# Side-chain changes in a nanobody against the Cwc22 MI domain

The starting design was a nanobody (VHH) modelled against the MI domain of the pre-mRNA-splicing factor Cwc22 from Aspergillus fumigatus. All structures and binding outcomes were computed, and none was measured.

Target sequence: NLRRTIYLTIMSSIDFEECCHKLMKISLPPGLEPELPSMIIECCSQERTYSKFYGLIGERFAKINRLWSDLFEAAFAKYYDTIHRYETNRLRNIARFFGHMLSTDAIGWHVMSVIHL

Starting nanobody: EVQVVESGGGLVQPGGSLRLSCAASGFPSSLRIEGIAWYRQAPGNQHERVAIILNHGSTDYRDSVKGRFTISRDNAKNTGYLQMNSLKSEDTAVYYCATFLSLDDDFSGFRMYWGQGTQVTVSS

Modelled complex:
């Protein structure tokens, strides 16, 4: 099960370098690439508080290949559309994750265009 | 509902030992425990993962505690333990237990449950 493999890889890794190394070895069937950003963000959202561990993983992947940055950008829009469904703690963790991604230029600031005041 | 309760914290001198316990209860029969982890947070620092034990017994430790801390679990009691030996002042923190549960066999969802924290203070 791809999701379980990604989940256990993230949860069994103490630091982001080890986690990234292991995640890069996972064989992703074509069309299932979105599972990786999805699981990273979901694990991050459920932490007690935000940890740089997650931002660093996301940044590493997004900077390796445009595929990953595109998928993280799509994830931003999806989470923004469903922002009202999350508990405050989860929302804070997700916001800080994407804050890291934006501030390090791992994803483009154009994603902010989905925000309508 | 699901409850996670830490115990075993306290004040101890450098070089001393403490054993933390993490008791988990209230699981719906549909959830399965995938693992238990211990985290800590000292004032002014970010929350950090210290030790992890997965359902099948695999463990990992932060380098700063490796060789001094041992994580274990008792599956029959849904209880995790953190044996902390050779404690140092830099180990002073609130320690939190996290339990990782899956919702089904195809892993369509999961939940992390957190305890309230237990204070560990290492001071001469």
């Amino acid at each position: 099960n791809l999701r379980r493999t990604i989940y256990l890889t993230i949860m069994s890794s103490i630091d982001f370098e080890e986690c990234c190394h292991k995640l890069m070895k996972i064989s992703l069937p074509p069309g299932l690439e979105p599972e990786l950003p999805s699981m990273i963000i979901e694990c991050c959202s459920q932490e007690r508080t935000y940890s740089k561990f997650y931002g660093l993983i996301g940044e590493r992947f997004a900077k390796i290949n445009r595929l990953w940055s595109d998928l993280f950008e799509a994830a931003f829009a999806k989470y923004y559309d469903t922002i009202h469904r999350y508990e405050t703690n989860r929302l804070r963790n997700i916001a800080r994750f994407f804050g890291h991604m934006l501030s390090t230029d791992a994803i483009g600031w154009h994603v902010m265009s989905v925000i309508h005041l | 509902e699901v409850q996670v309760v830490e115990s075993g914290g306290g004040l101890v001198q450098p070089g001393g030992s403490l054993r933390l316990s993490c008791a988990a209860s209230g699981f719906p029969s549909s959830l399965r425990i995938e693992g238990i982890a211990w985290y800590r947070q000292a004032p002014g620092n970010q929350h950090e993962r210290v030790a992890i034990i997965l359902n099948h017994g695999s463990t990992d430790y932060r380098d700063s505690v490796k060789g001094r801390f041992t994580i274990s679990r008792d599956n029959a009691k849904n209880t995790g333990y953190l044996q902390m030996n050779s404690l140092k002042s830099e180990d002073t923190a609130v320690y939190y237990c996290a339990t990782f549960l899956s919702l089904d066999d195809d892993f369509s969802g999961f939940r992390m449950y957190w305890g309230q924290g237990t204070q560990v203070t290492v001071s001469s």

Numbering runs sequentially along each chain, not by an antibody scheme. The binder's CDR3 loop laid Phe100, Phe107, Phe110 and Met112 against a helical target surface that included Tyr7, Met11, Met39 and Cys43. Alongside, the binder's framework residues Tyr39, Arg49 and Trp114 gathered around target Glu47, while Glu34 in CDR1 formed a salt bridge with target Arg4. Each step was compared with the baseline, the best design up to that point.

Step 1. With phenylalanine 107 changed to tyrosine, predicted affinity was maintained. This CDR3 ring had rested on target Arg3, Arg4 and Tyr7. Tyrosine left Tyr7, reached Asn1 and hydrogen-bonded to Arg4, apparently an even trade. The baseline stood.

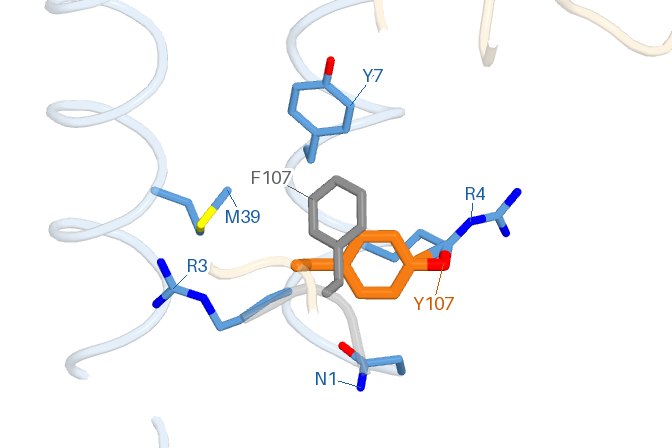
Phenylalanine 107 to tyrosine near target Arg3, Arg4 and Tyr7, with the old side chain gray, the new one orange and target residues blue. Here and below, any dashes link polar atoms that lie close in one sampled model; the text goes by what most predictions agree on, which may be fewer bonds.

Step 2. Changing phenylalanine 100 to methionine probably weakened predicted affinity. Methionine kept the contact with target Met11 and added Tyr7, but framework hydrogen bonds to the target backbone at Ile10 and Lys52 disappeared. A flexible chain may have supported the interface less well than the rigid ring, which was retained.

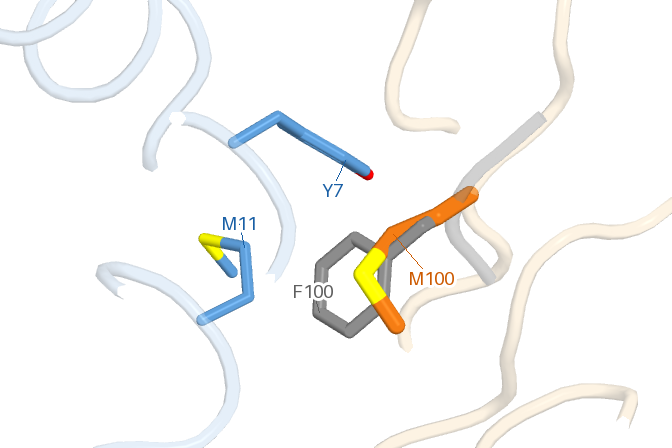
Phenylalanine 100 to methionine beside target Tyr7 and Met11.

Step 3. Leucine 54 to valine, phenylalanine 110 to leucine and arginine 111 to aspartate together sent predicted binding sharply downward. Binder Leu110 still touched target Tyr7 but lacked the ring's packing against Met39, Glu42, Cys43 and Gln46. Binder Asp111 hydrogen-bonded to target Gln46 but brought a like charge near Glu42, while position 54 in CDR2 remained peripheral. Lost packing and repulsion may both have contributed, and the set was dropped.

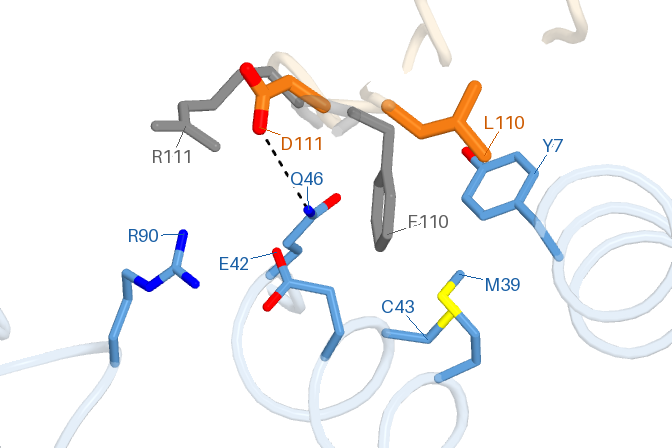
Phenylalanine 110 to leucine and arginine 111 to aspartate near target Tyr7, Glu42 and Gln46.

Step 4. After phenylalanine 100 to leucine, phenylalanine 110 to leucine and methionine 112 to arginine, the binder showed a predicted loss in affinity. Its Leu100 touched target Tyr7 and Met11, and its Arg112 gained a salt bridge with target Glu47. However, binder Leu110 reached only target Tyr7 and Leu8, giving up the backbone hydrogen bond to Gln46. No single change could be blamed, and none was kept.

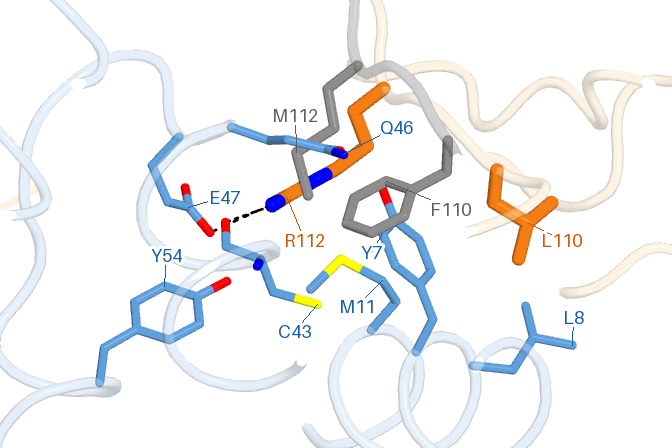
Methionine 112 to arginine and phenylalanine 110 to leucine near target Tyr7, Gln46 and Glu47.

Step 5. Changing phenylalanine 110 to arginine hurt modelled binding. Arginine abandoned the target patch around Tyr7, Met39 and Cys43 and paired with target Glu87 in an altered pose. The salt bridge seemingly could not replace a well-packed ring, so phenylalanine stayed.

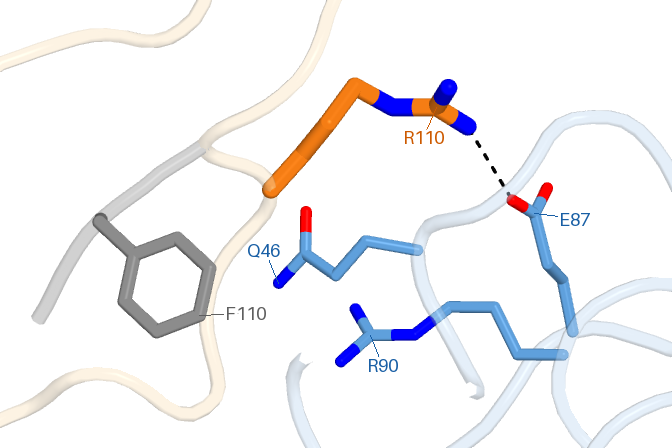
Phenylalanine 110 to arginine near target Glu87 and Arg90, with the old binder laid onto the new pose.

Step 6. The binder with tyrosine 61 changed to phenylalanine was expected to bind about as avidly as the baseline. Either ring at this CDR2 position only grazed target Ile14, suggesting that the hydroxyl mattered little. The change was not adopted.

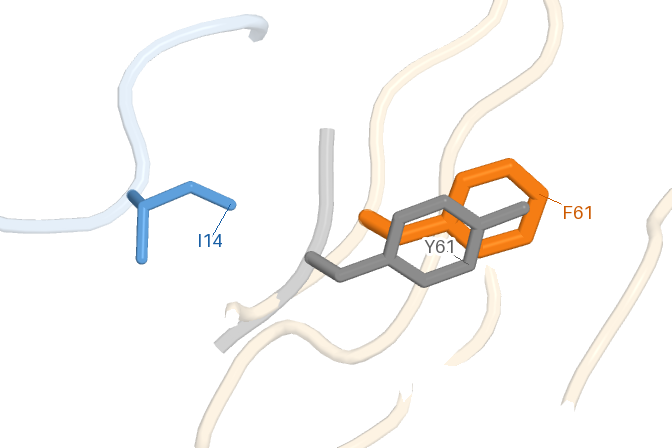
Tyrosine 61 to phenylalanine near target Ile14.

Step 7. With tyrosine 61 changed to isoleucine, predicted affinity increased. The smaller, branched side chain also only brushed target Ile14. Shifts elsewhere, such as binder Arg49 meeting target Phe53, had also occurred in variants that did not improve, so the contacts did not explain the gain. This variant became the baseline.

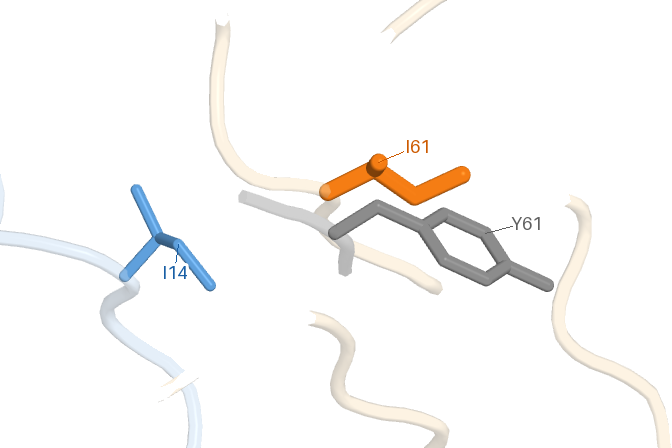
Tyrosine 61 to isoleucine near target Ile14.

Step 8. Leucine 101 to asparagine, leucine 103 to tryptophan and methionine 112 to phenylalanine, all in CDR3, together improved predicted affinity. Where leucine had scarcely met target Tyr7, binder Asn101 made a backbone hydrogen bond to it. Binder Phe112 kept methionine's contacts and added target Tyr7 and Glu47, while position 103 had no lasting target contact before or after. All three were carried forward, although this step could not divide the credit.

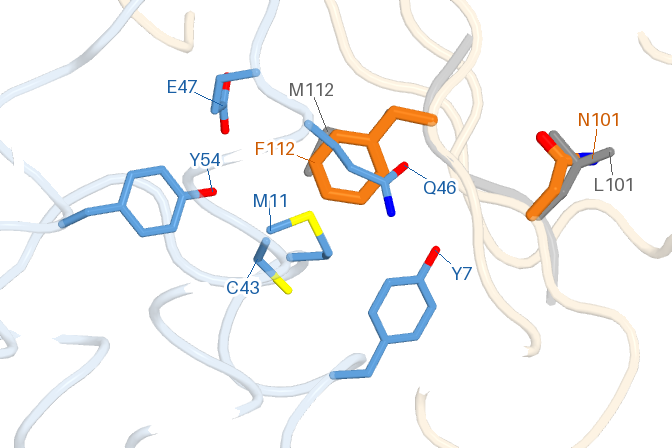
Methionine 112 to phenylalanine and leucine 101 to asparagine near target Tyr7, Met11 and Glu47.

Step 9. Aspartate 106 to glutamine, phenylalanine 107 to aspartate and phenylalanine 112 to arginine moved predicted binding in neither direction. Binder Gln106 lost a marginal contact with target Asn1, and position 107 no longer packed against target Arg3 and Met39. Binder Arg112 formed a salt bridge with target Glu47 and a hydrogen bond to Tyr54, but binder Tyr39 lost its hold on that glutamate. Gains and losses may have cancelled, and the baseline stood.

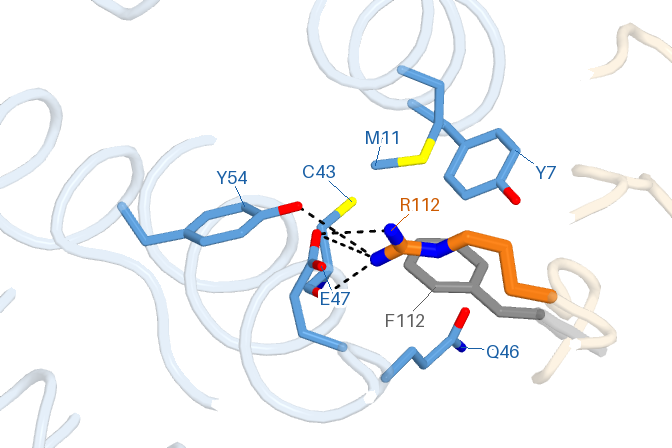
Phenylalanine 112 to arginine near target Gln46, Glu47 and Tyr54.

Step 10. After phenylalanine 100 to methionine, aspartate 105 to histidine and phenylalanine 107 to isoleucine, computed affinity fell below the baseline. Binder Met100 still met target Met11, and His105 in the same loop found no steady partner. Position 107 moved from target Arg3 and Met39 to Asn1 and Arg4, while binder Phe110 slipped off target Glu42 and Cys43. Removing two rings may have unsettled CDR3, and the set was discarded.

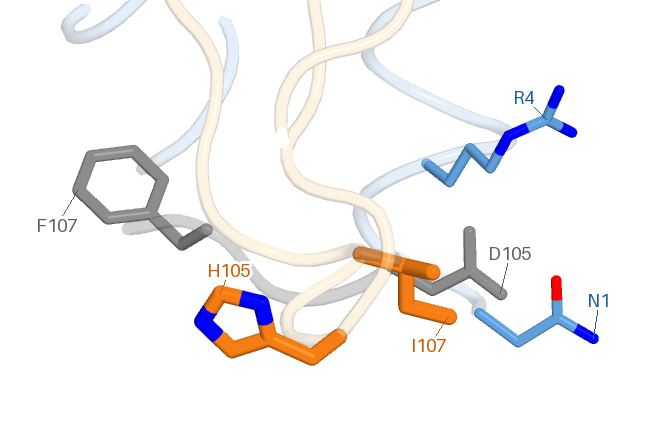
Phenylalanine 107 to isoleucine and aspartate 105 to histidine with target Asn1 and Arg4, the old binder laid onto the new pose.

Step 11. The change of phenylalanine 100 to threonine hurt predicted binding. Threonine touched and hydrogen-bonded to target Tyr7 but lost Met11. A small polar group was apparently a poor substitute for a ring lying against methionine, and it was not kept.

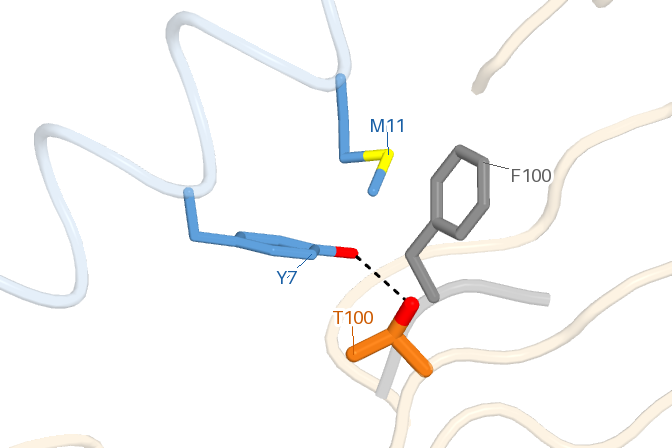
Phenylalanine 100 to threonine beside target Tyr7 and Met11.

Step 12. The binder with asparagine 101 returned to leucine was expected to bind less avidly than the baseline. The backbone hydrogen bond to target Tyr7 vanished, although binder Ser102 and Asp104 gained bonds to target Arg4. This reversal isolated a contribution from asparagine, which was retained. Because its bond came from the backbone, it may have acted by shaping the loop.

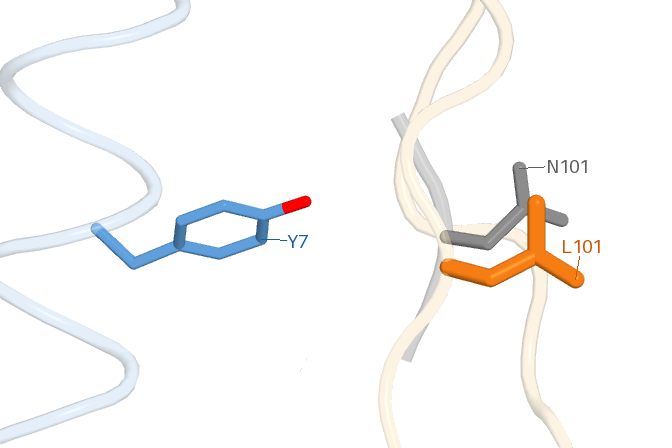
Asparagine 101 to leucine beside target Tyr7.

Step 13. With phenylalanine 112 returned to methionine, predicted affinity increased slightly. Methionine kept target Met11 and Gln46 but gave up Tyr7, Cys43 and Glu47. Meanwhile, binder Phe100 gained target Tyr7, and binder Phe110 gained target Arg3 and Arg4. The slimmer chain may have let the neighbouring rings settle. This variant became the baseline.

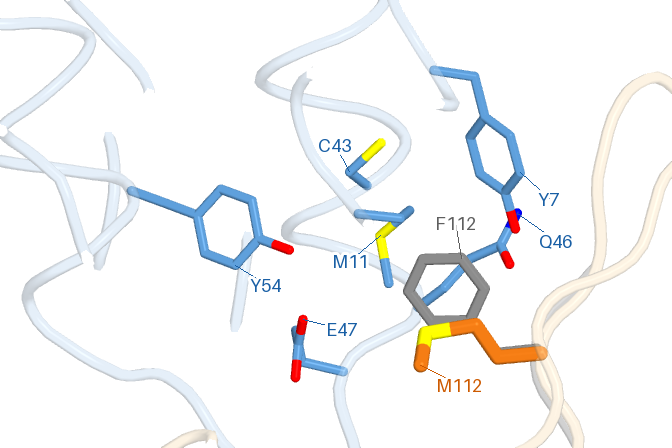
Phenylalanine 112 to methionine near target Tyr7, Met11 and Gln46.

Step 14. Changing isoleucine 52 to leucine weakened predicted affinity. This CDR2 residue had lain along target Ser12, Ser13 and Ile14. Leucine missed Ser13, and binder Arg62 lost its packing against target Ile14. Since the two side chains are isomers, the position of the branch probably mattered. Isoleucine stayed.

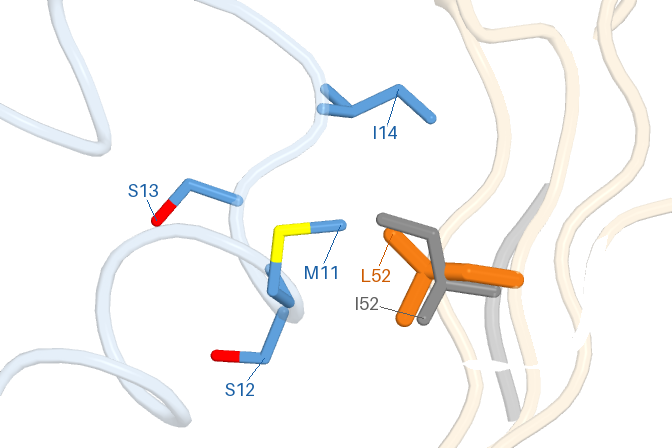
Isoleucine 52 to leucine beside target Ser12, Ser13 and Ile14.

Step 15. Phenylalanine 100 to leucine moved predicted binding downward. The baseline ring spanned target Tyr7, Leu8 and Met11, whereas leucine reached only Met11. Hydrophobicity without the ring's breadth seemed insufficient, and the change was dropped.

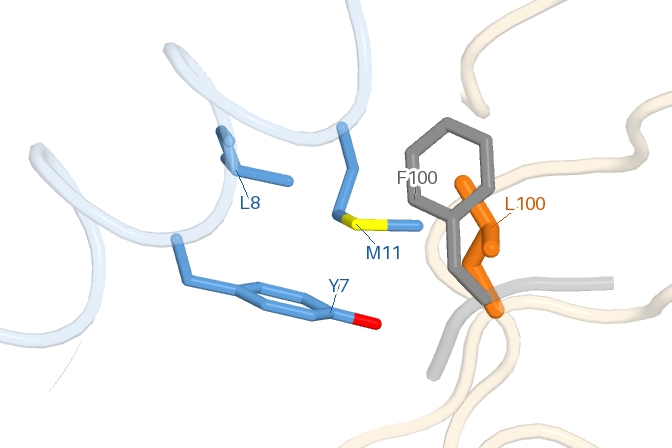
Phenylalanine 100 to leucine beside target Tyr7, Leu8 and Met11.

Step 16. After arginine 32 to tyrosine, phenylalanine 100 to tyrosine and arginine 111 to valine, the binder showed a large predicted loss in affinity. Its Arg32, in CDR1, had sat near the like charge of target Arg4, its Phe100 against the helix bearing target Met11, and its Arg111 at the interface's edge. The variant could not be placed reliably on the target, so contacts could not explain the loss. The baseline stood.

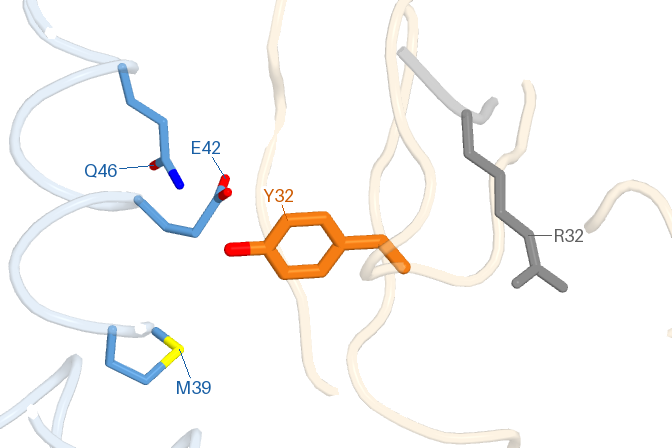
Arginine 32 to tyrosine with target Met39, Glu42 and Gln46, the old binder laid onto the new pose.

Step 17. Aspartate 60 to histidine, phenylalanine 110 to leucine and arginine 111 to tryptophan together hurt predicted binding. In CDR2, His60 removed a like charge near target Glu18 and hydrogen-bonded to the backbone of target Ser12. Binder Trp111 made a backbone hydrogen bond to target Gln46, while binder Leu110 exchanged target Arg3 and Arg4 for Glu42, Cys43 and Gln46. These plausible contacts did not account for the decline, and the set was rejected.

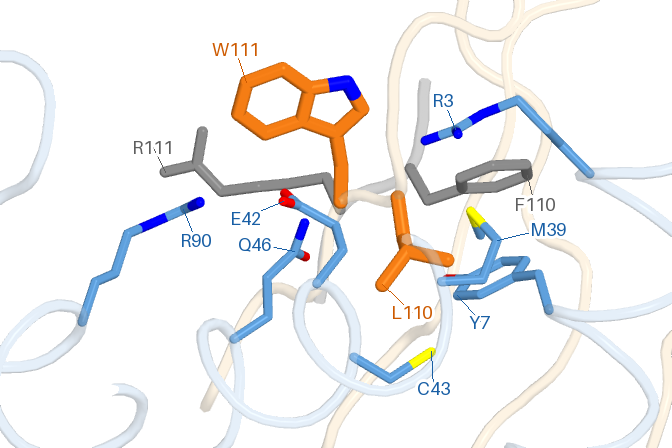
Phenylalanine 110 to leucine and arginine 111 to tryptophan near target Tyr7, Met39 and Gln46.

The best design was that of step 13, carrying tyrosine 61 to isoleucine, leucine 101 to asparagine and leucine 103 to tryptophan. Its interface was modelled with confidence, and its predicted binding was far better than the start's.

Final nanobody: EVQVVESGGGLVQPGGSLRLSCAASGFPSSLRIEGIAWYRQAPGNQHERVAIILNHGSTDIRDSVKGRFTISRDNAKNTGYLQMNSLKSEDTAVYYCATFNSWDDDFSGFRMYWGQGTQVTVSS

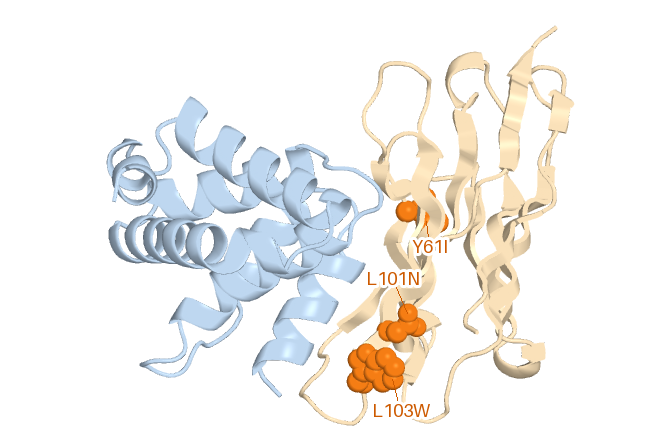
The final complex, with the target pale blue, the binder pale orange and the side chains that differ from the start as orange spheres.

The predictions favor a binder that covers the target's Tyr7, Met11 and Met39 surface with phenylalanines at positions 100 and 110. Beside them, methionine at 112 is slightly preferred to phenylalanine, and asparagine at 101 supports a backbone hydrogen bond to target Tyr7. Isoleucine is favored at 52, against target Ser12 to Ile14, and at 61 for reasons that remain unclear. Position 107 tolerated tyrosine, and tryptophan at 103 was never tested alone. The modelled interface also rests on binder residues that were never varied: Glu34 paired with target Arg4, and Tyr39, Gln41, His47, Arg49 and Trp114 around target Glu47 and Arg48.

The predictions disfavor smaller or more flexible side chains at binder position 100, arginine at 110, and leucine at 52 or 101. Leucine at 110, tyrosine at 100 and aspartate at 111 also warrant caution, although they appeared only in combination with other changes.